A nanobody against a metal-sulfur cluster biosynthetic enzyme from Pseudonocardiaceae

The nanobody covered a largely nonpolar surface of its target, a metal-sulfur cluster biosynthetic enzyme from Pseudonocardiaceae, where short helices and their connecting loops lay between a few charged side chains. All structures and binding effects here were computed, and none has been checked by experiment.

Target sequence: MELTERVREALNTIIDPCSVVAGAPVGLVDLGLVRQLTVTPAPDGAAVLVRIGVTEPACLMGASFVVRAKEVLDAIPEISTVDVGLDHAADWTPDDIAPAYQLRLAEVRSTRGPTTDRKT

Starting nanobody sequence: QVQLQESGGGLVQAGGSLRLSCAASGTTDNIVMMGWYRQAPGKEREFVAAIDILDILLYADSVKGRFTISRDNAKNTVYLQMNSLKPEDTAVYYCAVERGGGYYLGSSNYWGQGTQVTVSS

Predicted starting complex, target first:
């Protein structure tokens, strides 16, 4: 497996806590929150740069994702340097979510029912 | 709406300890993460520690081994035990709570007013 794909798989093990509450757990990659990923070969190991998006500014969860991403990538022996940070471009939308997960969200919505929609 | 009440800040000598508390009240269902940020004068606000609903503990590198985050679920309260304090830990410490949107992936952030921690040499 190529190093880039191993990096994406590792990042995708980082589960969004909001998705747990929603009943459909999802990793950062499938959530579309990995906004930049660069893997550069070097003689003493690869240099990896990751930029993680936020769904809103000043998000506590964004900082936690940066910490968790450093931890999972530091465990990969082929990586010599890791540069993880937030992407503050604020351009994430729900359309960035992987299609398979969008289908899971729709399925969870239909089984929970929208009873709160009628309580207005 | 979530309201946050912080306590436990103060003045302490280097090497000393403080324990910060933050109690959440109001609409506290679907809290997915509780944690702490800090901001020193002239610096950007930085992440310190957090605990999520899966009980995963997260620490900034600068505080690992010295600070311990914990929570009391019955009181919706998060604690930060700060040991071996250094002058560079001097900052306003903000409690932060993230509440998930439930069905959708959106979330709302709530912040305390901050509590001053001053570590003298």
């Amino acid at each position: 497996m190529e190093l880039t794909e191993r990096v994406r798989e590792a990042l995708n093990t980082i589960i969004d806590p909001c998705s747990v509450v929603a009943g459909a757990p999802v990793g950062l990659v499938d959530l579309g929150l990995v906004r930049q990923l660069t893997v550069t070969p070097a003689p003493d190991g690869a240099a990896v740069l990751v930029r993680i998006g936020v769904t809103e500014p000043a998000c506590l969860m964004g900082a936690s994702f940066v910490v968790r991403a450093k931890e999972v990538l530091d465990a990969i022996p082929e990586i010599s340097t890791v540069d993880v940070g937030l992407d503050h471009a604020a351009d994430w939308t729900p359309d960035d979510i992987a299609p398979a997960y969008q289908l899971r969200l729709a399925e969870v919505r239909s089984t929970r029912g929208p009873t709160t929609d009628r309580k207005t | 709406q979530v309201q946050l009440q912080e306590s436990g800040g103060g003045l302490v000598q280097a090497g000393g300890s403080l324990r910060l508390s933050c109690a959440a009240s109001g609409t506290t269902d679907n809290i997915v993460m509780m944690g702490w940020y800090r901001q020193a004068p002239g610096k950007e606000r930085e992440f310190v520690a957090a605990i999520d609903i899966l009980d995963i503990l997260l620490y900034a590198d600068s505080v690992k081994g010295r600070f311990t985050i914990s929570r009391d679920n019955a009181k919706n309260t998060v604690y930060l035990q700060m040991n071996s304090l250094k002058p560079e830990d001097t900052a306003v410490y903000y409690c932060a709570v993230e509440r998930g949107g439930g069905y959708y992936l959106g979330s709302s952030n709530y912040w305390g007013q901050g509590t001053q921690v001053t570590v003298s040499s």

Numbering ran sequentially along each chain, with no antibody scheme. At the start, the binder's CDR1 and CDR2 lay against the target's P17 to V21. Framework and loop residues shared the target's L60 to E71, while CDR3 also reached the target's E56 and R109. Each variant was built on the working design, the best so far, and compared with it. Mutations always refer to the binder.

S108->K, in CDR3, was predicted to leave the binder about as potent as the starting design. Neither serine nor lysine held a steady contact with the target, so the added positive charge apparently found no lasting partner. The mutation was not kept.

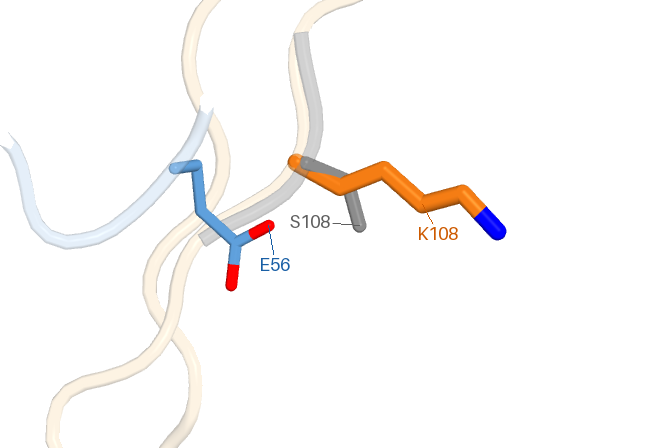
S108->K near the target's E56, with the old side chain in gray, the new one in orange and target residues in blue. Each close-up shows one of several predicted models, with close polar atoms joined by dashes; the text goes by what most predictions agree on, which may be fewer bonds.

E98->R/G102->L, both in CDR3, seemed to leave predicted affinity where it was. E98 had hydrogen-bonded to the backbone of the target's L60 and M61, whereas arginine formed a salt bridge with the target's E56 and still lay against M61. Leucine replaced glycine's backbone hydrogen bond to the target's A22 with packing against its A22, L105 and R109. The pose shifted, and the binder's own L105 left the target's S19. Gains and losses may have cancelled, and the pair was dropped.

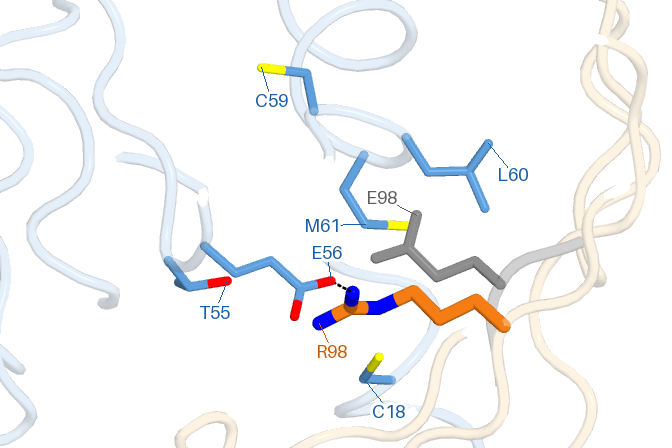
E98->R with the target's E56, L60 and M61.

For modelled binding, G102->N was neither a gain nor a loss. Asparagine gave up the backbone hydrogen bond to the target's A22 and made no lasting contact in its place, which suggested that this bond contributed little. Glycine stayed.

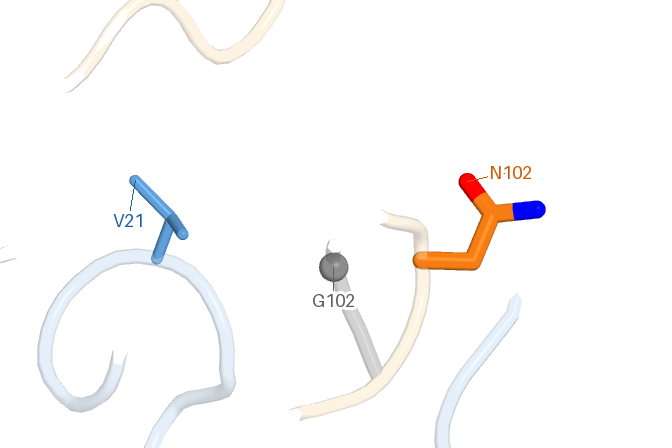
G102->N beside the target's V21.

Y104->R, also in CDR3, left the binder's expected potency essentially unchanged. Tyrosine had only grazed the target's R109, and arginine had no regular partner, so there was probably little to lose. It was not adopted.

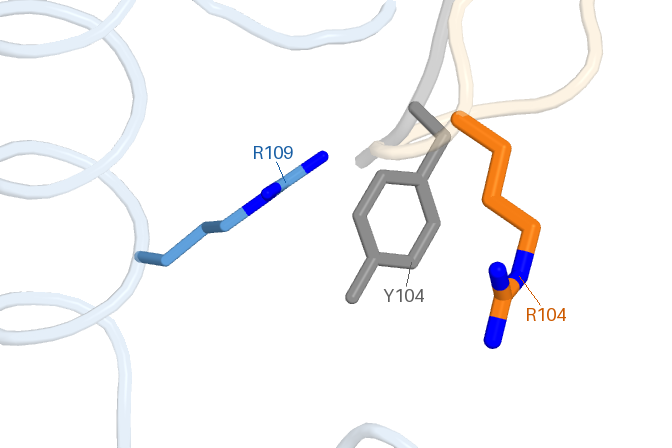
Y104->R near the target's R109.

D52->F, in CDR2, appeared to lower predicted affinity sharply. Aspartate had rested against the target's P17, but with phenylalanine the binder could not be placed reliably. A ring can suit a proline surface, yet this one may have been too bulky for the space. Aspartate was retained.

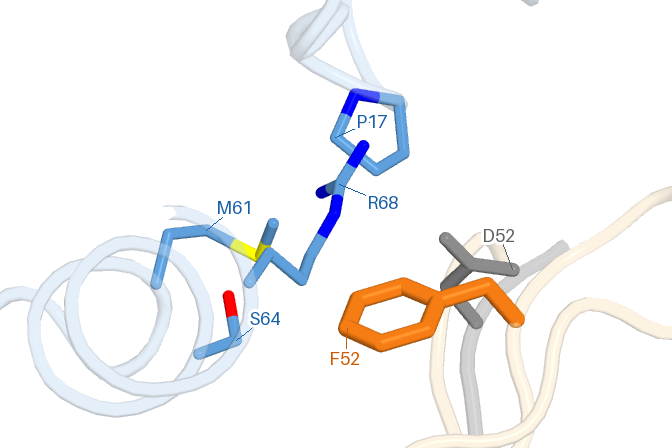
D52->F among the target's P17, M61, S64 and R68.

S107->I, in CDR3, brought neither an advance nor a setback in computed binding. Serine's hydrogen bond to the target's E56 gave way to nonpolar contact with its C18 and M61. The exchange seemed roughly even, and serine stayed.

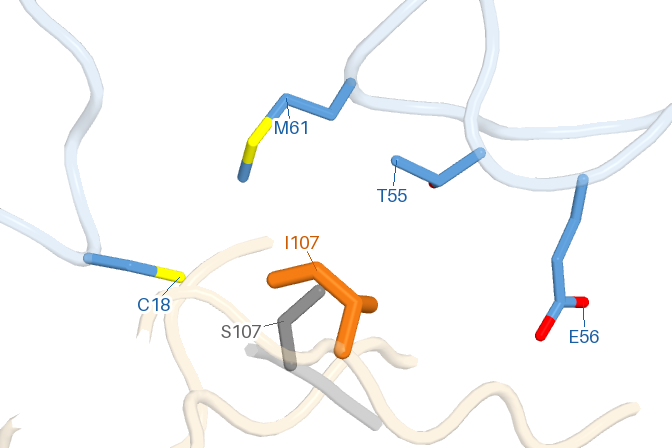
S107->I with the target's C18, E56 and M61.

M33->F, in CDR1, was predicted to make the binder more potent. Both side chains lay against the target's L60, M61 and S64, but the broader, stiffer ring may have fitted this mostly hydrophobic patch more closely. Contacts with the target's L60 also rearranged, as the binder's N109 and W111 came against it and F47 moved off. This variant became the working design.

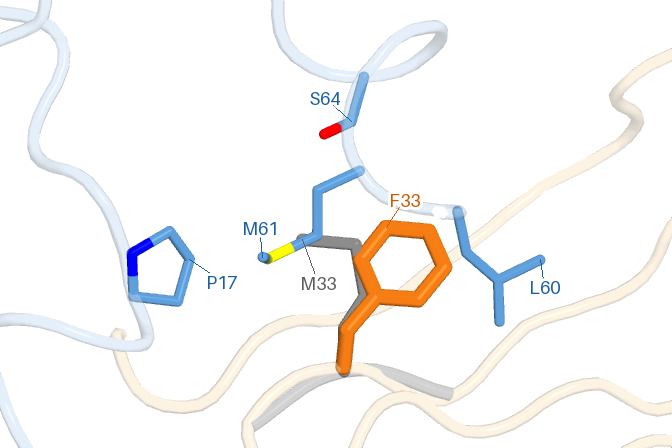
M33->F with the target's L60, M61 and S64.

L58->Y, in CDR2, appeared to raise modelled affinity. Tyrosine met the target's S64 and R68, as leucine had, while the binder's Y37 stopped packing against the target's L60. No new partner accounted for the gain, though an aromatic face is well suited to lying along an arginine side chain. Y58 was carried forward with F33.

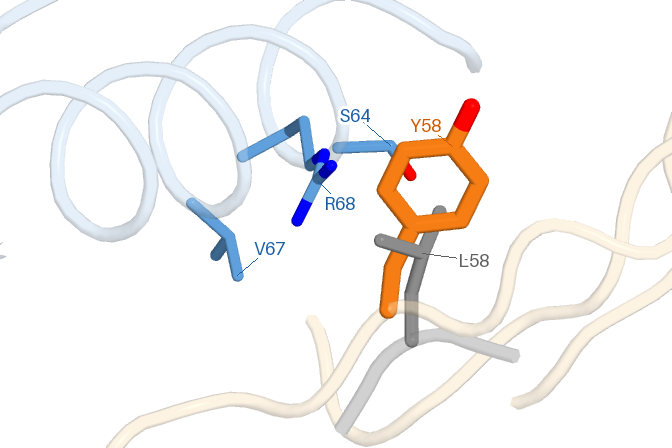
L58->Y with the target's S64, V67 and R68.

In terms of predicted binding, N109->Q in CDR3 was level with the working design. Asparagine had hydrogen-bonded to the backbone of the target's A58 and touched L60. The longer glutamine bonded to the target's E56 instead and lay along A58, C59 and L60. The binder's E98 also ended up close to E56, and repulsion between the two acids may have offset the extra contact. The mutation was set aside.

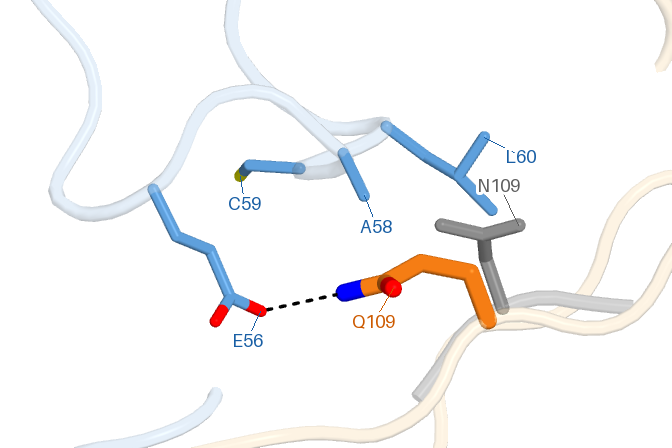
N109->Q with the target's E56, A58, C59 and L60.

E98->L was expected to leave the binder equally potent. Glutamate had been hydrogen-bonded to the backbone of the target's L60 and in contact with L60 and M61, while leucine simply rested on the target's C18 and M61. Nonpolar contact seemed able to stand in for the hydrogen bond without improving on it. E98 remained.

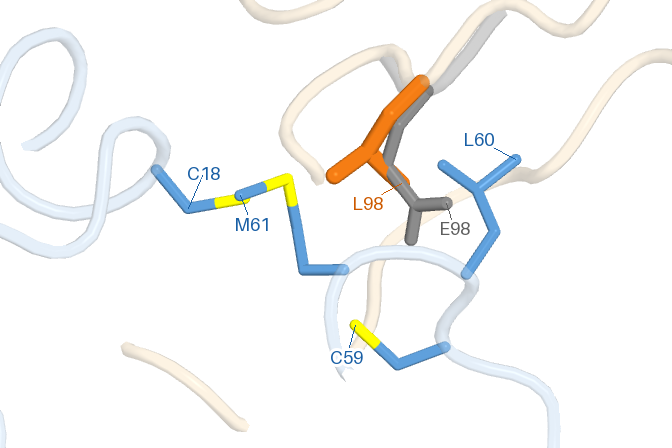
E98->L with the target's C18, L60 and M61.

I53->T, in CDR2, seemed to leave predicted affinity lower. Threonine still reached the target's P17 and V20, so the partners alone did not explain the loss. Being smaller and more polar than isoleucine, it probably covered these hydrophobic residues less well. Isoleucine was kept.

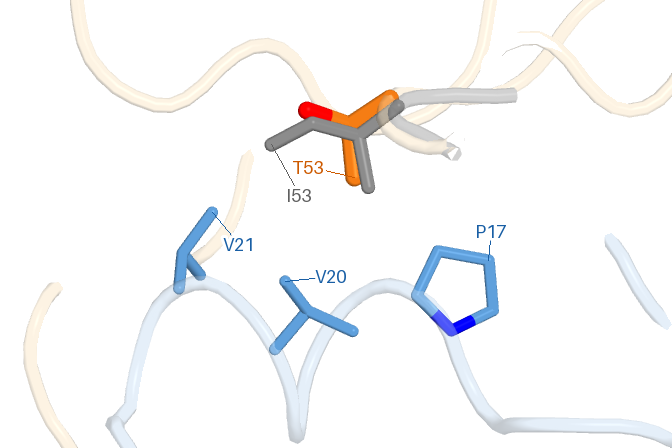
I53->T with the target's P17, V20 and V21.

Y103->S, in CDR3, counted as neither a gain nor a loss in modelled binding. Tyrosine had made a backbone hydrogen bond to the target's R109 and lain against R109, G113 and P114, whereas serine only brushed R109. Shedding so much contact at no evident cost suggested that the target's tail added little. Y103 stayed.

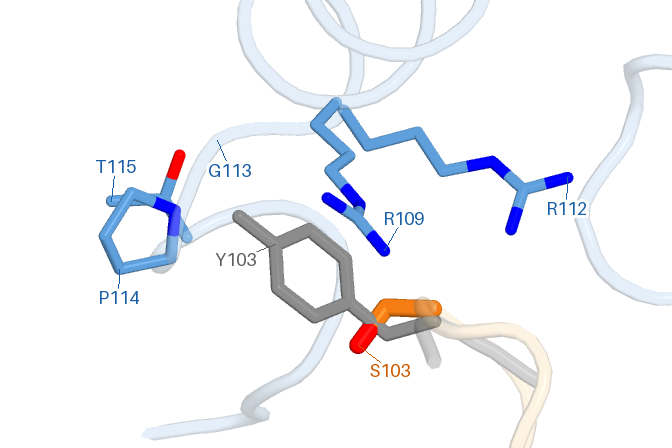
Y103->S near the target's R109, G113 and P114.

F33->M/E98->A was predicted to leave potency about equal to that of the working design. Methionine met the same L60, M61 and S64 of the target, and alanine kept contact with M61 but lost the hydrogen bond to L60. The binder's Y37 moved its hydrogen bond from the target's L60 backbone to that of C59, Y37 and F47 regained packing with L60, and N30 and V32 left the target's V21. Undoing M33->F might have been expected to cost something, so alanine or the rearrangement may have compensated, but E98->A was never tried alone. The pair was not kept.

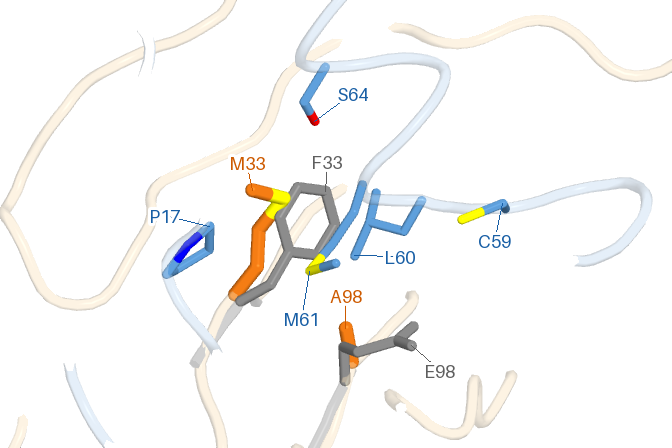
F33->M/E98->A with the target's P17, C59, L60, M61 and S64.

D52->R appeared to leave computed affinity far lower. In place of aspartate's contact with the target's P17, there was again no dependable bound pose. Phenylalanine and arginine differ chemically but are both large, which pointed to limited room, although the acid itself might also have mattered. D52 stayed.

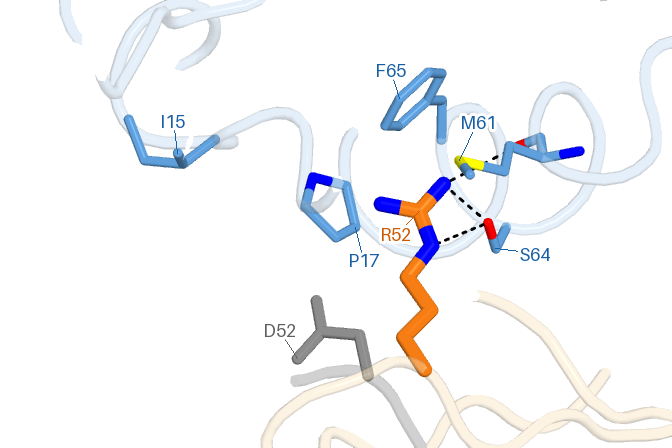
D52->R among the target's I15, P17, M61, S64 and F65.

For predicted binding, I53->Y/L105->F was a large step backward. Tyrosine kept contact with the target's V20 but lost P17. In CDR3, phenylalanine left the target's S19 for its W92 and I97, and the binder's Y103 came off the target's R109. Either ring may have been too large for its original site, but the two effects could not be separated. Both mutations were discarded.

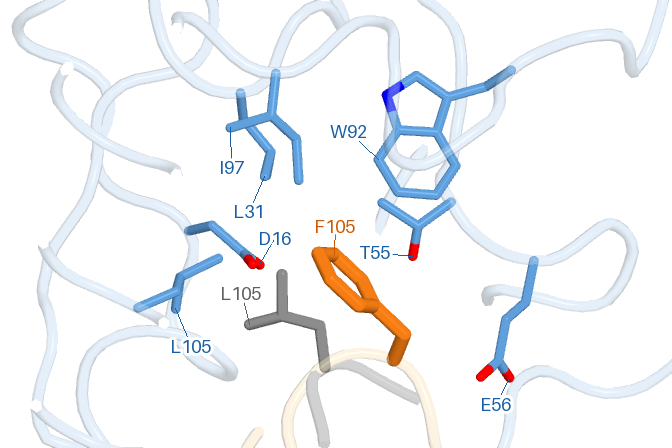
L105->F with the target's L31, W92 and I97.

I53->D was predicted to render the binder less potent. Where isoleucine had sat against the target's P17 and V20, aspartate only skimmed P17, V20 and V21, and the binder's Y103 lost its packing with the target's R109. Together with the threonine result, this suggested that the patch favored a nonpolar partner. I53 remained.

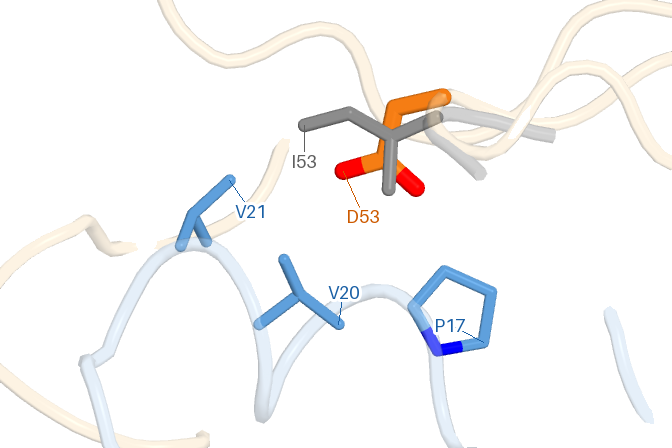
I53->D with the target's P17, V20 and V21.

G102->Y/Y103->I seemed to leave expected affinity unchanged. Position 102 went from glancing contact with the target's V21 and A22 to equally light contact with its R109 and R112. Isoleucine kept the backbone hydrogen bond to R109 but packed against the target's S19, A22, Y101 and L105 rather than R109, G113 and P114. The binder's Y104 also reached the target's W92, P94 and I97. This part of CDR3 could apparently settle in several comparable ways, and the pair was dropped.

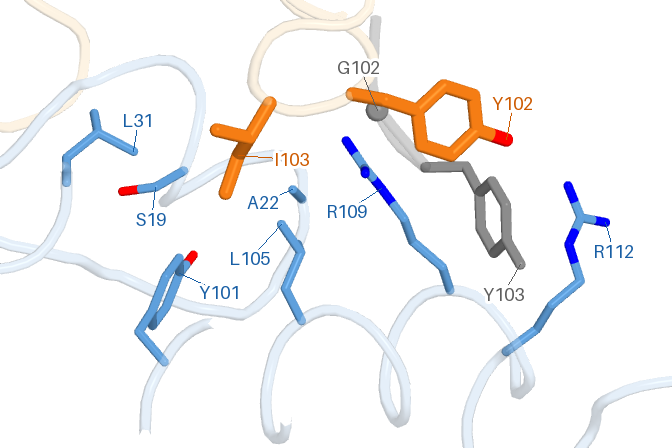
G102->Y/Y103->I with the target's S19, A22, Y101, L105, R109 and R112, the old binder laid onto the new pose.

In terms of modelled binding, S107->G/N109->Q improved on the working design. Serine by then had only marginal contact with the target's C18 and E56, whereas glycine hydrogen-bonded to E56 through its backbone. Glutamine traded asparagine's bond to the target's A58 backbone for another to E56 and lay against A58 and L60, although the binder's E98 again sat near E56. Since N109->Q alone had been neutral, the gain probably came from glycine or from the combination, perhaps because glycine let the loop approach E56 more closely. Both mutations were kept.

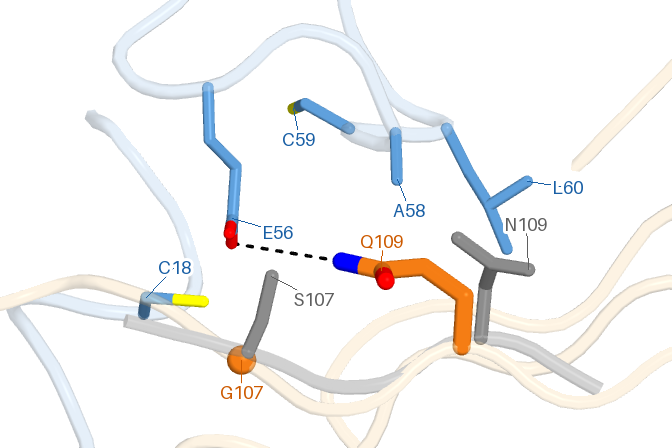
S107->G/N109->Q with the target's C18, E56, A58, C59 and L60.

The best design overall carried M33->F/L58->Y/S107->G/N109->Q. It was predicted to bind far better than the starting nanobody, and its interface was modelled with confidence.

Final nanobody sequence: QVQLQESGGGLVQAGGSLRLSCAASGTTDNIVFMGWYRQAPGKEREFVAAIDILDILYYADSVKGRFTISRDNAKNTVYLQMNSLKPEDTAVYYCAVERGGGYYLGGSQYWGQGTQVTVSS

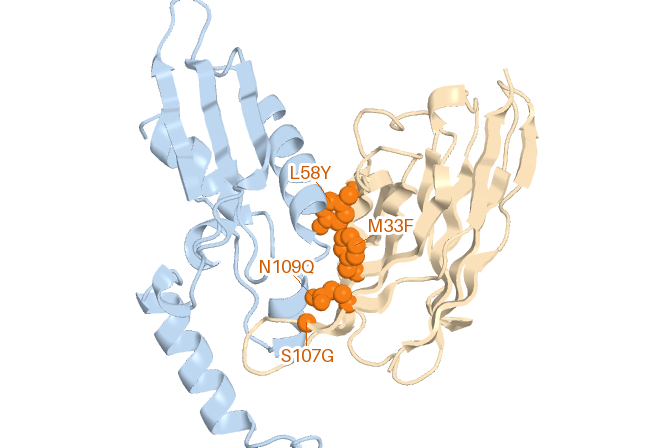
The whole final complex, with the target in pale blue, the binder in pale orange and side chains that differ from the start as orange spheres.

Taken together, the predictions favored nonpolar cover for two patches of the target. Around its L60, M61 and S64, the binder did well with phenylalanine at 33, accompanied by Y37, A96 and W111 at L60. Along the target's P17 to V21, the binder's V32, I53 and L54 supplied aliphatic side chains, and isoleucine at 53 was preferred to threonine or aspartate. Tyrosine at 58 suited the target's S64 and R68, near the binder's F47 on A63 and V67 and its K64 salt bridge to E71. The target's E56 was best served by neutral hydrogen-bonding partners, the backbone of G107 together with Q109.

The predictions weighed against large side chains at binder position 52, polar or acidic ones at 53, and aromatic rings at 53 and 105 together. Binder positions 98, 102 to 104 and 108 tolerated the changes tried, but added charge or extra contact there brought no predicted gain.